# Editing a minibinder against dihydrofolate reductase

The target, a gammaproteobacterial dihydrofolate reductase: MEIILIAAIGENGEMGHNNELLWHLPGDLPRFKQLTMGSPIIMGRKTFDSIGRALPGRLNIVLTENSEWQADGVTVANSIHAALELANEADTGRAFVIGGGQIYKLFLAYATKLELTEVYDTPVADTYFPLFSSNDFVEVQREKIIDKEPAFDYVTYQRV

The starting binder, 64 residues long: GLKELKKLILNLSSGKLFSAEEYKERAEWAKERGRDKIAELFASVYKAFKDDPSLREKVKKLAQ

Predicted complex (target, then binder):
Amino acid sequence: MEIILIAAIGENGEMGHNNELLWHLPGDLPRFKQLTMGSPIIMGRKTFDSIGRALPGRLNIVLTENSEWQADGVTVANSIHAALELANEADTGRAFVIGGGQIYKLFLAYATKLELTEVYDTPVADTYFPLFSSNDFVEVQREKIIDKEPAFDYVTYQRV
Amino acid sequence: GLKELKKLILNLSSGKLFSAEEYKERAEWAKERGRDKIAELFASVYKAFKDDPSLREKVKKLAQ
Repeated sequence: MEIILIAAIGENGEMGHNNELLWHLPGDLPRFKQLTMGSPIIMGRKTFDSIGRALPGRLNIVLTENSEWQADGVTVANSIHAALELANEADTGRAFVIGGGQIYKLFLAYATKLELTEVYDTPVADTYFPLFSSNDFVEVQREKIIDKEPAFDYVTYQRV
Repeated sequence: GLKELKKLILNLSSGKLFSAEEYKERAEWAKERGRDKIAELFASVYKAFKDDPSLREKVKKLAQ
């Protein structure tokens, strides 16, 4: 099963501030939907609360230690391995980790691929994408989107 | 000095204070991405905290 971290990051790894996204990138949400549709998505509770609902057409897995937490359309996991097991049972061949920062950090060791929107910006942020090494992940594709402000690239990294 | 180190941290990470080892890791990450000047700035913070571990707490107090 492929385990894919999907995120938008600034030049220094910036992702969010005060539980809000840093950018409204034209085409990024449609691309996110296109990539994730039909696959399990794994997120933390704060990310679920920020989205405000289960995303249609995908198995929504929320990782939380709070055994009493639940929400409509959500499958709760109490551990990384429980989340991965639930995703694997969907038998779709891949799962997407969609945040937040702590969840990316937890799942990075299991990730087989990173799908990053790399934004040419260094905004104020309190949430950062976990660091990864070229010893672990290699860039295999980059699509430059230079006609937008801010400019950004869609970049794929593959675990070596 | 201390105020200059705080200003450097604000420019690199918007006032977020990483561990000394994380500044080293961020320097390496920036270098791998071809951002040599940024990598040197991250490495400078790492070296400052490594050479005088009390500086991290002093910067933390100034950052509120």

The site includes a target loop carrying Glu11 and Asn12, a mostly looped stretch from Thr122 to Ser134, and strand residues such as Glu118, Arg142 and Tyr157. The binder meets it mainly with the end of helix 1, helix 2 and the loops that follow each.

Every structure and change in binding described here is computed, and none is measured. Each mutant is made from the best design so far, the incumbent, and compared with it.

## Trp29 to Phe, Arg35 to Lys

Problem: Trp29, in the binder's helix 2, rests against target Asn12, Leu131 and Phe132. Binder loop residue Arg35 forms a salt bridge with target Glu11 and hydrogen bonds to its backbone and to target Asn12. What happens with Phe at 29 and Lys at 35?

Solution: The mutant is predicted to bind more weakly, with no reliable placement on the target. Aromatic character and charge both survive, so side-chain shape may matter, though either edit could be responsible.

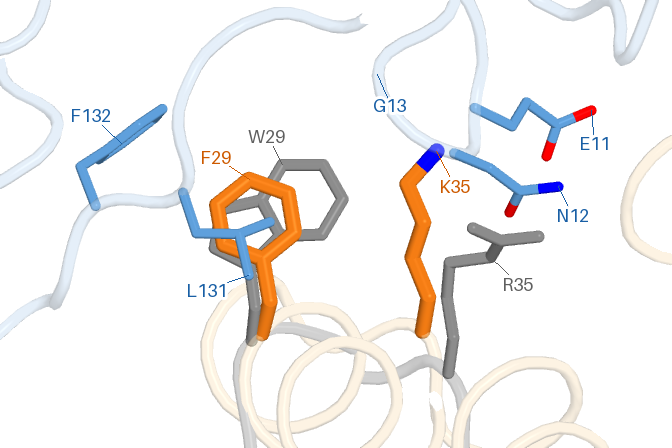
Trp29 to Phe and Arg35 to Lys, with old side chains gray, new ones orange, and target Glu11, Asn12, Leu131 and Phe132 blue. Here and below, any dashes link polar atoms that lie close in one sampled model; the text goes by what most predictions agree on, which may be fewer bonds.

## Ser13 to Gly, Arg56 to Tyr

Problem: Binder Ser13, ending helix 1, hydrogen bonds through its backbone to target Tyr128. Arg56, in binder helix 4, makes no lasting contact. How do Gly13 and Tyr56 fare?

Solution: The pair is predicted to stabilize the complex, and this mutant becomes the incumbent. Gly13 brushes target residues 122 to 125 and Tyr128, while Tyr56 remains unengaged. Binder Gly15 gains a backbone-to-backbone hydrogen bond with target Ala125, binder Arg26 settles against target Tyr128, and binder Lys16 loses its bond to target Asp126. Glycine's flexibility may let the loop resettle, but neither edit is tested alone.

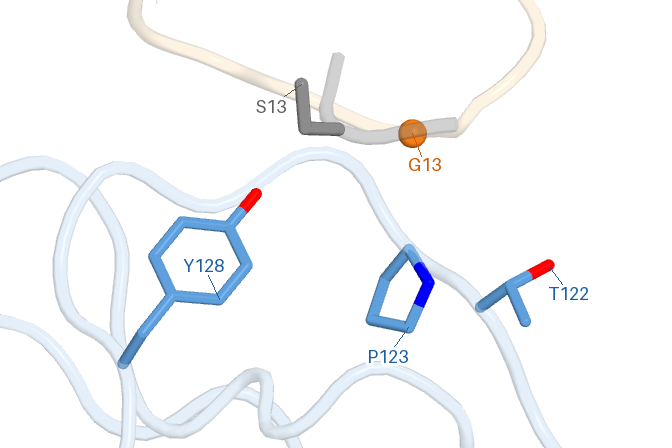
Ser13 to Gly beside target Thr122, Pro123 and Tyr128.

## Trp29 to Phe

Problem: In the incumbent, Trp29 adds to its packing a hydrogen bond with the backbone of target Phe132. What does Phe alone do here?

Solution: It is predicted to destabilize the complex. Phe29 still meets target Leu131 and Phe132 but loses the packing against target Asn12 and the hydrogen bond. The likely cause is its smaller ring, which lacks tryptophan's NH donor.

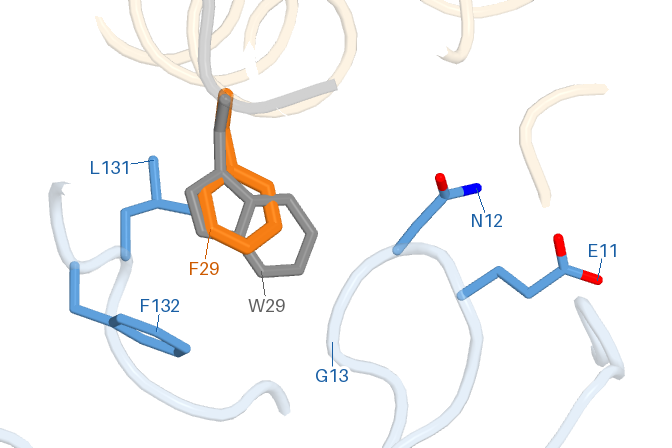
Trp29 to Phe among target Asn12, Leu131 and Phe132.

## Glu32 to Val

Problem: Glu32, in binder helix 2, hydrogen bonds to the backbone of target Ser134. What follows if it becomes a short, nonpolar Val?

Solution: Weaker binding is predicted. Val32 lies against target Phe132, Ser133 and Ser134, and the binder shifts. Its Ser14 gains hydrogen bonds, but its Gly15 and Trp29 lose theirs, and its Arg26 leaves target Tyr128. The losses seem to outweigh the gains.

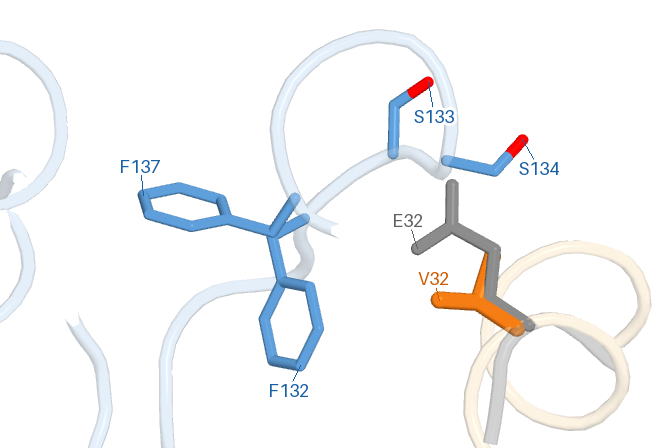
Glu32 to Val near target Phe132, Ser133 and Ser134, with the old binder laid onto the new pose.

## Arg26 to Ala, Arg35 to Met

Problem: From binder helix 2, Arg26 bonds to the target's Asn12 backbone and lies against its Tyr128 and Leu131. Binder Arg35 holds target Glu11 and Asn12. What if they become Ala and Met, respectively?

Solution: This mutant is predicted to bind far more weakly, and no trustworthy bound arrangement emerges. Neither new side chain can donate hydrogen bonds, a plausible cause, although each edit's share is unknown.

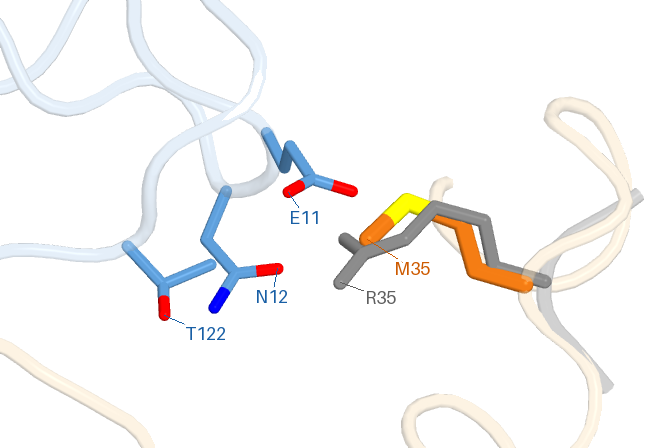
Arg35 to Met near target Glu11, Asn12 and Thr122, with the mutant laid onto the incumbent's pose.

## Phe18 to Gln, Glu25 to Ile

Problem: Binder loop residue Phe18 leans on target Tyr128, while Glu25, in binder helix 2, grazes target Leu131. How does the complex respond to Gln18 and Ile25?

Solution: The edits are predicted to destabilize it greatly, leaving the binder's position uncertain. Lost aromatic packing may contribute, as may placing a branched isoleucine in a helix.

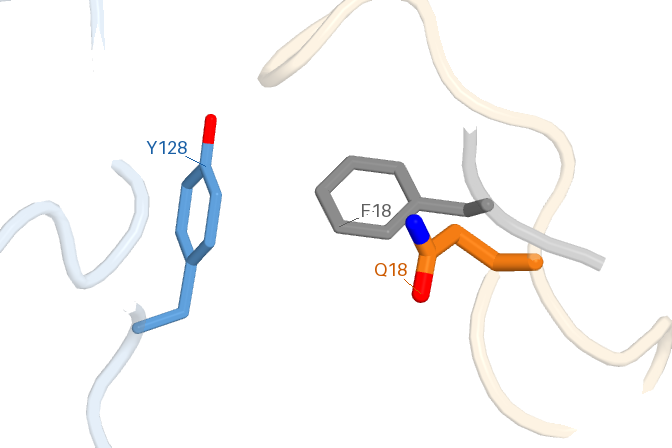
Phe18 to Gln beside target Tyr128.

## Leu12 to Glu, Arg26 to Tyr, Ile38 to Val

Problem: Binder Leu12 (helix 1) and Ile38 (helix 3) only skim target Asn12, whose backbone bonds to binder Arg26. What comes of Glu12, Tyr26 and Val38 together?

Solution: The mutant is predicted to bind more weakly. Glu12 finds no lasting partner, and Val38 still skims target Asn12. Tyr26 retains only the packing against target Leu131. Binder Gly15 also loses its bond, while binder Ser14 gains one to target Tyr128. Losing the arginine's contacts is one possible explanation among several.

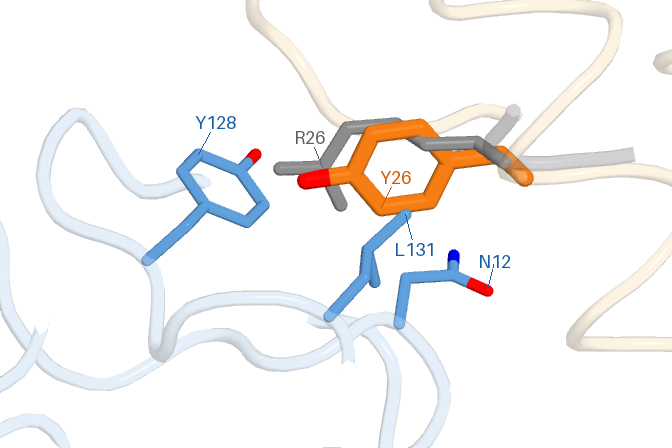
Arg26 to Tyr with target Asn12, Tyr128 and Leu131.

## Gly15 to Gln, Trp29 to Gln, Arg35 to Asn

Problem: Binder loop residue Gly15 bonds to target Ala125, binder Trp29 covers target Asn12, Leu131 and Phe132, and binder Arg35 pairs with target Glu11. What do the amides Gln15, Gln29 and Asn35 do in their place?

Solution: Much weaker binding is predicted, without a dependable structure to inspect. Removing a large ring and a salt bridge together probably leaves too little to anchor the binder.

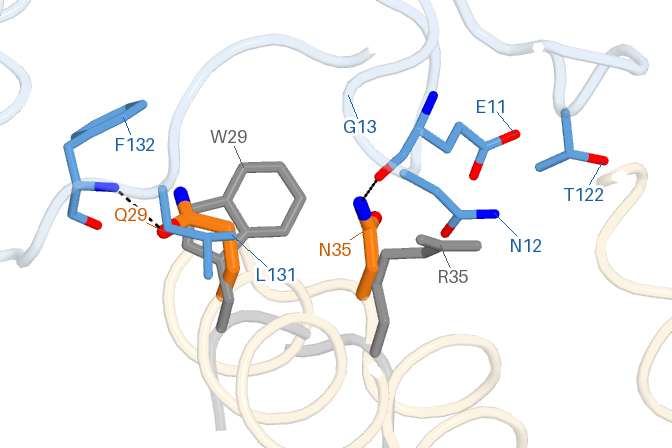
Trp29 to Gln and Arg35 to Asn near target Glu11, Asn12, Leu131 and Phe132.

## Leu12 to Gln, Trp29 to Thr

Problem: Binder Leu12 just reaches target Asn12, whereas binder Trp29 spans that residue and target Leu131 and Phe132. What is the effect of Gln12 with Thr29?

Solution: They are predicted to destabilize the complex severely, and the binder cannot be placed with confidence. Threonine is probably too small to cover the nonpolar patch, though Gln12 may also contribute.

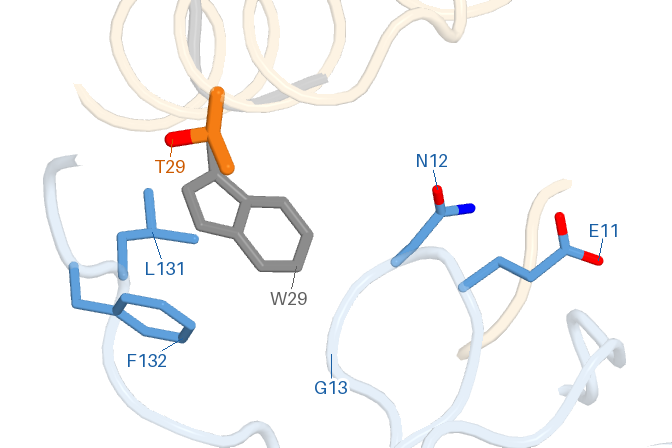
Trp29 to Thr near target Asn12, Leu131 and Phe132, with the mutant laid onto the incumbent's pose.

## Ser14 to Gly

Problem: Binder loop residue Ser14 lightly touches target Ala125 and Tyr128. What happens when it becomes Gly, like both its neighbours?

Solution: The mutant is predicted to bind more weakly. Gly14 brushes target Pro123, Val124 and Ala125, and binder Gly15 loses its backbone bond. Three consecutive glycines may be too mobile to maintain that bond.

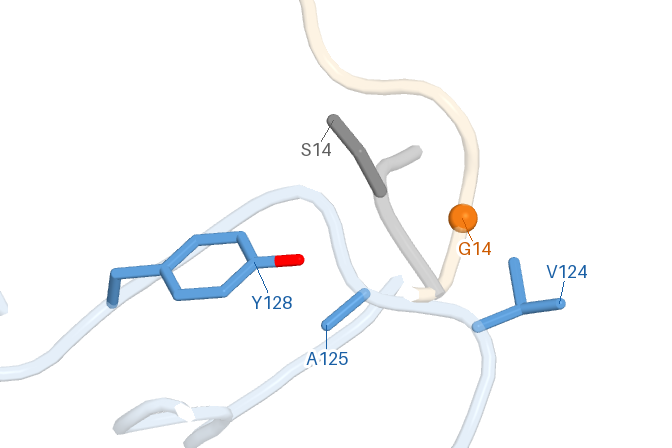
Ser14 to Gly beside target Val124, Ala125 and Tyr128.

## Gly15 to Trp, Glu32 to Ser

Problem: Binder Gly15 and Glu32 bond to the target backbone at Ala125 and Ser134, respectively. How do Trp15 and Ser32 compare?

Solution: This pair is predicted to destabilize the complex. Trp15 rests on target Val124 and binder Ser14 bonds to target Tyr128, but both original bonds disappear, and Ser32 has no steady partner. The new contacts apparently fail to compensate.

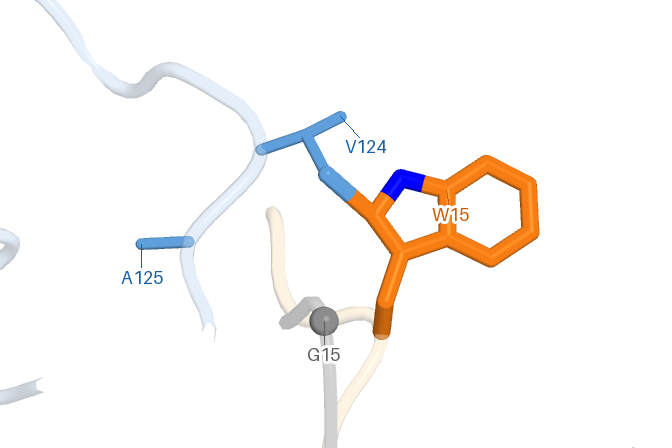
Gly15 to Trp beside target Val124 and Ala125.

## Arg35 to Met

Problem: Binder Arg35 engages target Glu11 by charge, packing and hydrogen bonding, and also bonds to target Asn12. What does Met do as the only edit?

Solution: Binding is predicted to be far weaker, with no convincing docked position. This edit alone could therefore explain the earlier result when it accompanied Arg26 to Ala. Methionine is long but neutral, which suggests that the target loop needs arginine's charged, hydrogen-bonding tip.

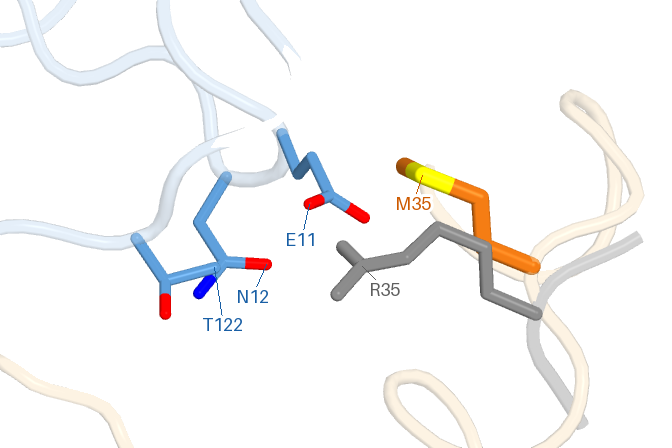
Arg35 to Met with target Glu11, Asn12 and Thr122.

## Lys16 to Tyr, Arg26 to Phe

Problem: The binder's loop residue Lys16 and its Arg26 both lie against target Tyr128, and Arg26 also reaches target Asn12 and Leu131. What if they become Tyr16 and Phe26?

Solution: A large destabilization is predicted, and the new contacts cannot be read reliably. Phenylalanine cannot replace arginine's hydrogen bond, but Tyr26 also lost it in a mutant that suffered less, so Tyr16 may share the blame.

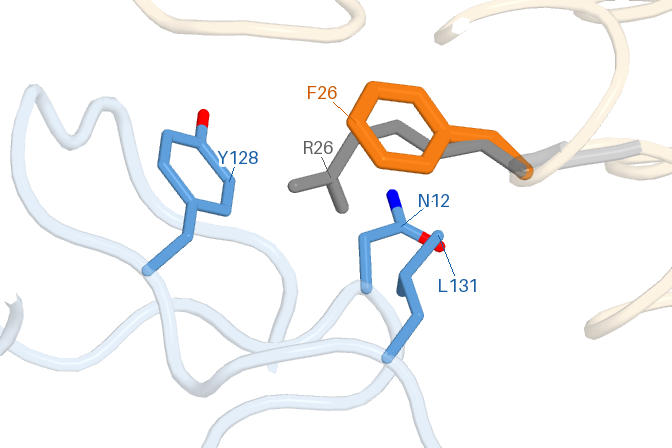
Arg26 to Phe near target Asn12, Tyr128 and Leu131, with the mutant laid onto the incumbent's pose.

## Glu25 to Asp

Problem: Binder Glu25 makes glancing contact with target Leu131. What does shortening it to Asp do?

Solution: Predicted binding is essentially unchanged, and the incumbent keeps Glu25. Asp25 has the same charge and the same faint contact, which probably explains the tie.

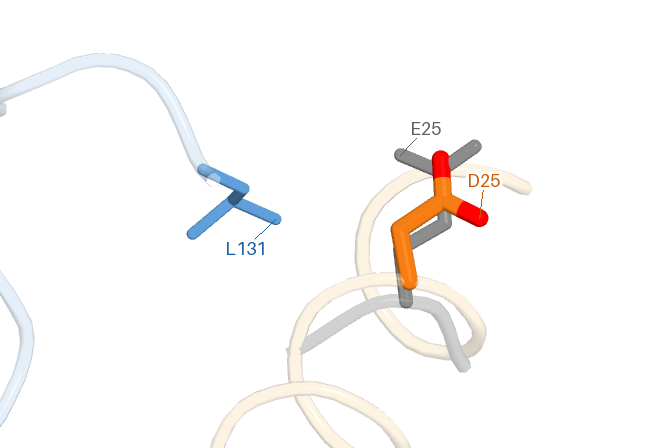
Glu25 to Asp beside target Leu131.

## Ser14 to Gly, Trp29 to Phe, Glu32 to Val

Problem: Binder Ser14 skims target Ala125 and Tyr128, while binder Trp29 and Glu32 bond to the target backbone at Phe132 and Ser134. What happens when Gly14, Phe29 and Val32 arrive together?

Solution: The mutant is predicted to bind more tightly and becomes the incumbent, although each edit alone lost to the previous one. The binder shifts. Phe29 now sits against target Asn12, Gly13, Leu131 and Phe132, and Val32 against target Phe132, Ser133 and Ser134. Gly14 brushes target Asn12 and residues 122 to 124.

In helix 2, binder Arg33 gains packing against target Phe132 and hydrogen bonds with target Glu11 and Arg142. Binder Gly15 loses its bond, and binder Phe18 and Arg26 leave target Tyr128. The edits seem to suit a different seating, whose benefit no single one delivers.

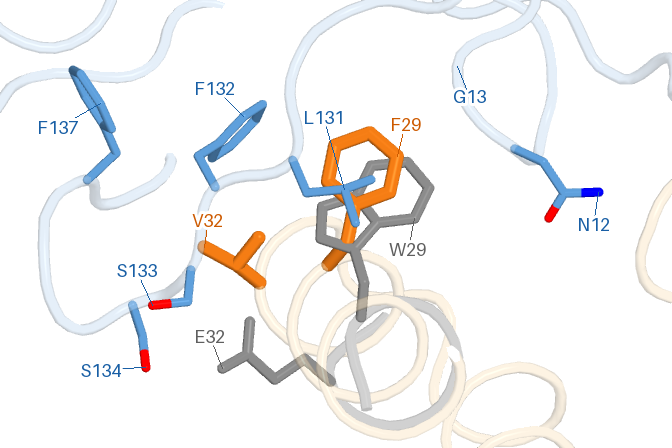
Trp29 to Phe and Glu32 to Val among target Asn12, Gly13, Leu131, Phe132, Ser133 and Ser134.

## Glu25 to Tyr

Problem: In the new incumbent, Glu25 still only grazes target Leu131. How does Tyr fare there?

Solution: It is predicted to stabilize the complex and is carried forward. Tyr25 touches target Leu131 just as lightly, so the contacts do not explain the gain.

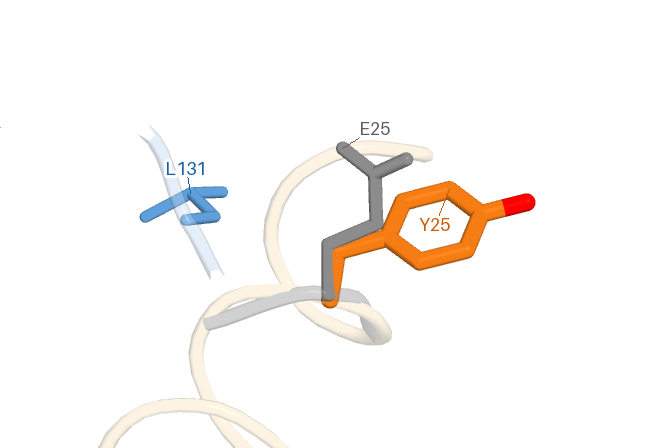
Glu25 to Tyr beside target Leu131.

## Phe42 to Met

Problem: Phe42, in binder helix 3, has only slight contact with target Asn12. What follows from swapping its ring for a flexible Met?

Solution: Tighter binding is predicted, and the edit is kept. Met42 still only brushes target Asn12, but binder Phe18 now packs against that residue. Methionine may act indirectly by giving Phe18 room to move.

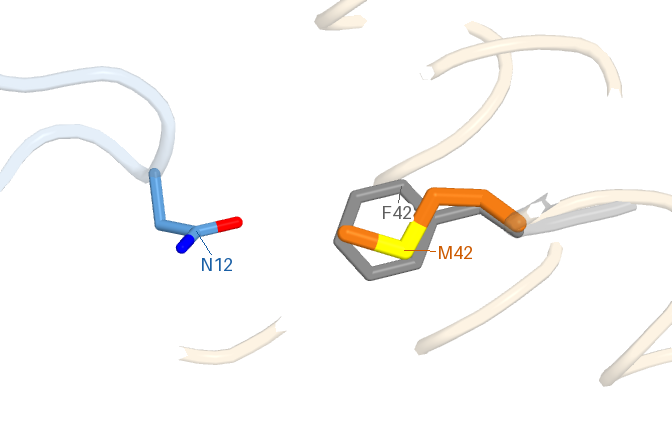
Phe42 to Met beside target Asn12.

## The resulting design and its lessons

The best design overall: GLKELKKLILNLGGGKLFSAEEYKYRAEFAKVRGRDKIAELMASVYKAFKDDPSLYEKVKKLAQ

It carries Ser13 to Gly, Ser14 to Gly, Glu25 to Tyr, Trp29 to Phe, Glu32 to Val, Phe42 to Met and Arg56 to Tyr. It is predicted to bind far more tightly than the start, with a confidently modelled interface.

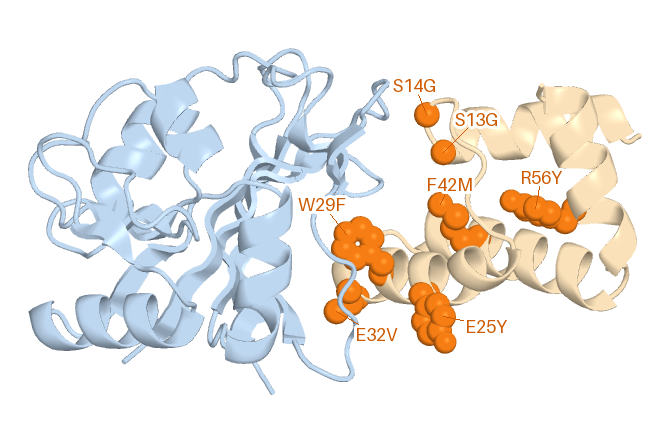
The final complex, with the target pale blue, the binder pale orange, and side chains that differ from the start as orange spheres.

Facing target Glu11 and Asn12, the predictions favor positively charged hydrogen-bond donors. Binder Arg35 supplies the salt bridge and has the clearest support. Binder Arg26 and Arg33 bond to that loop's backbone, although Arg26 is never edited alone and Arg33 never at all. Binder Leu12 adds a backbone bond to target Asn12, binder Phe18 packs against the same residue, and binder Lys16 rests on target Tyr128.

Over target Leu131 to Ser134, the predictions favor an aromatic ring at binder position 29: Trp in the earlier seating, or Phe when Val32 and Gly14 accompany it. At the binder's fringe they prefer Tyr25 and Met42, for less certain reasons. They disfavor a neutral residue at binder position 35, combinations that remove Arg26 or put a small or nonaromatic polar side chain at 29, and taking any one of Gly14, Phe29 and Val32 without its partners.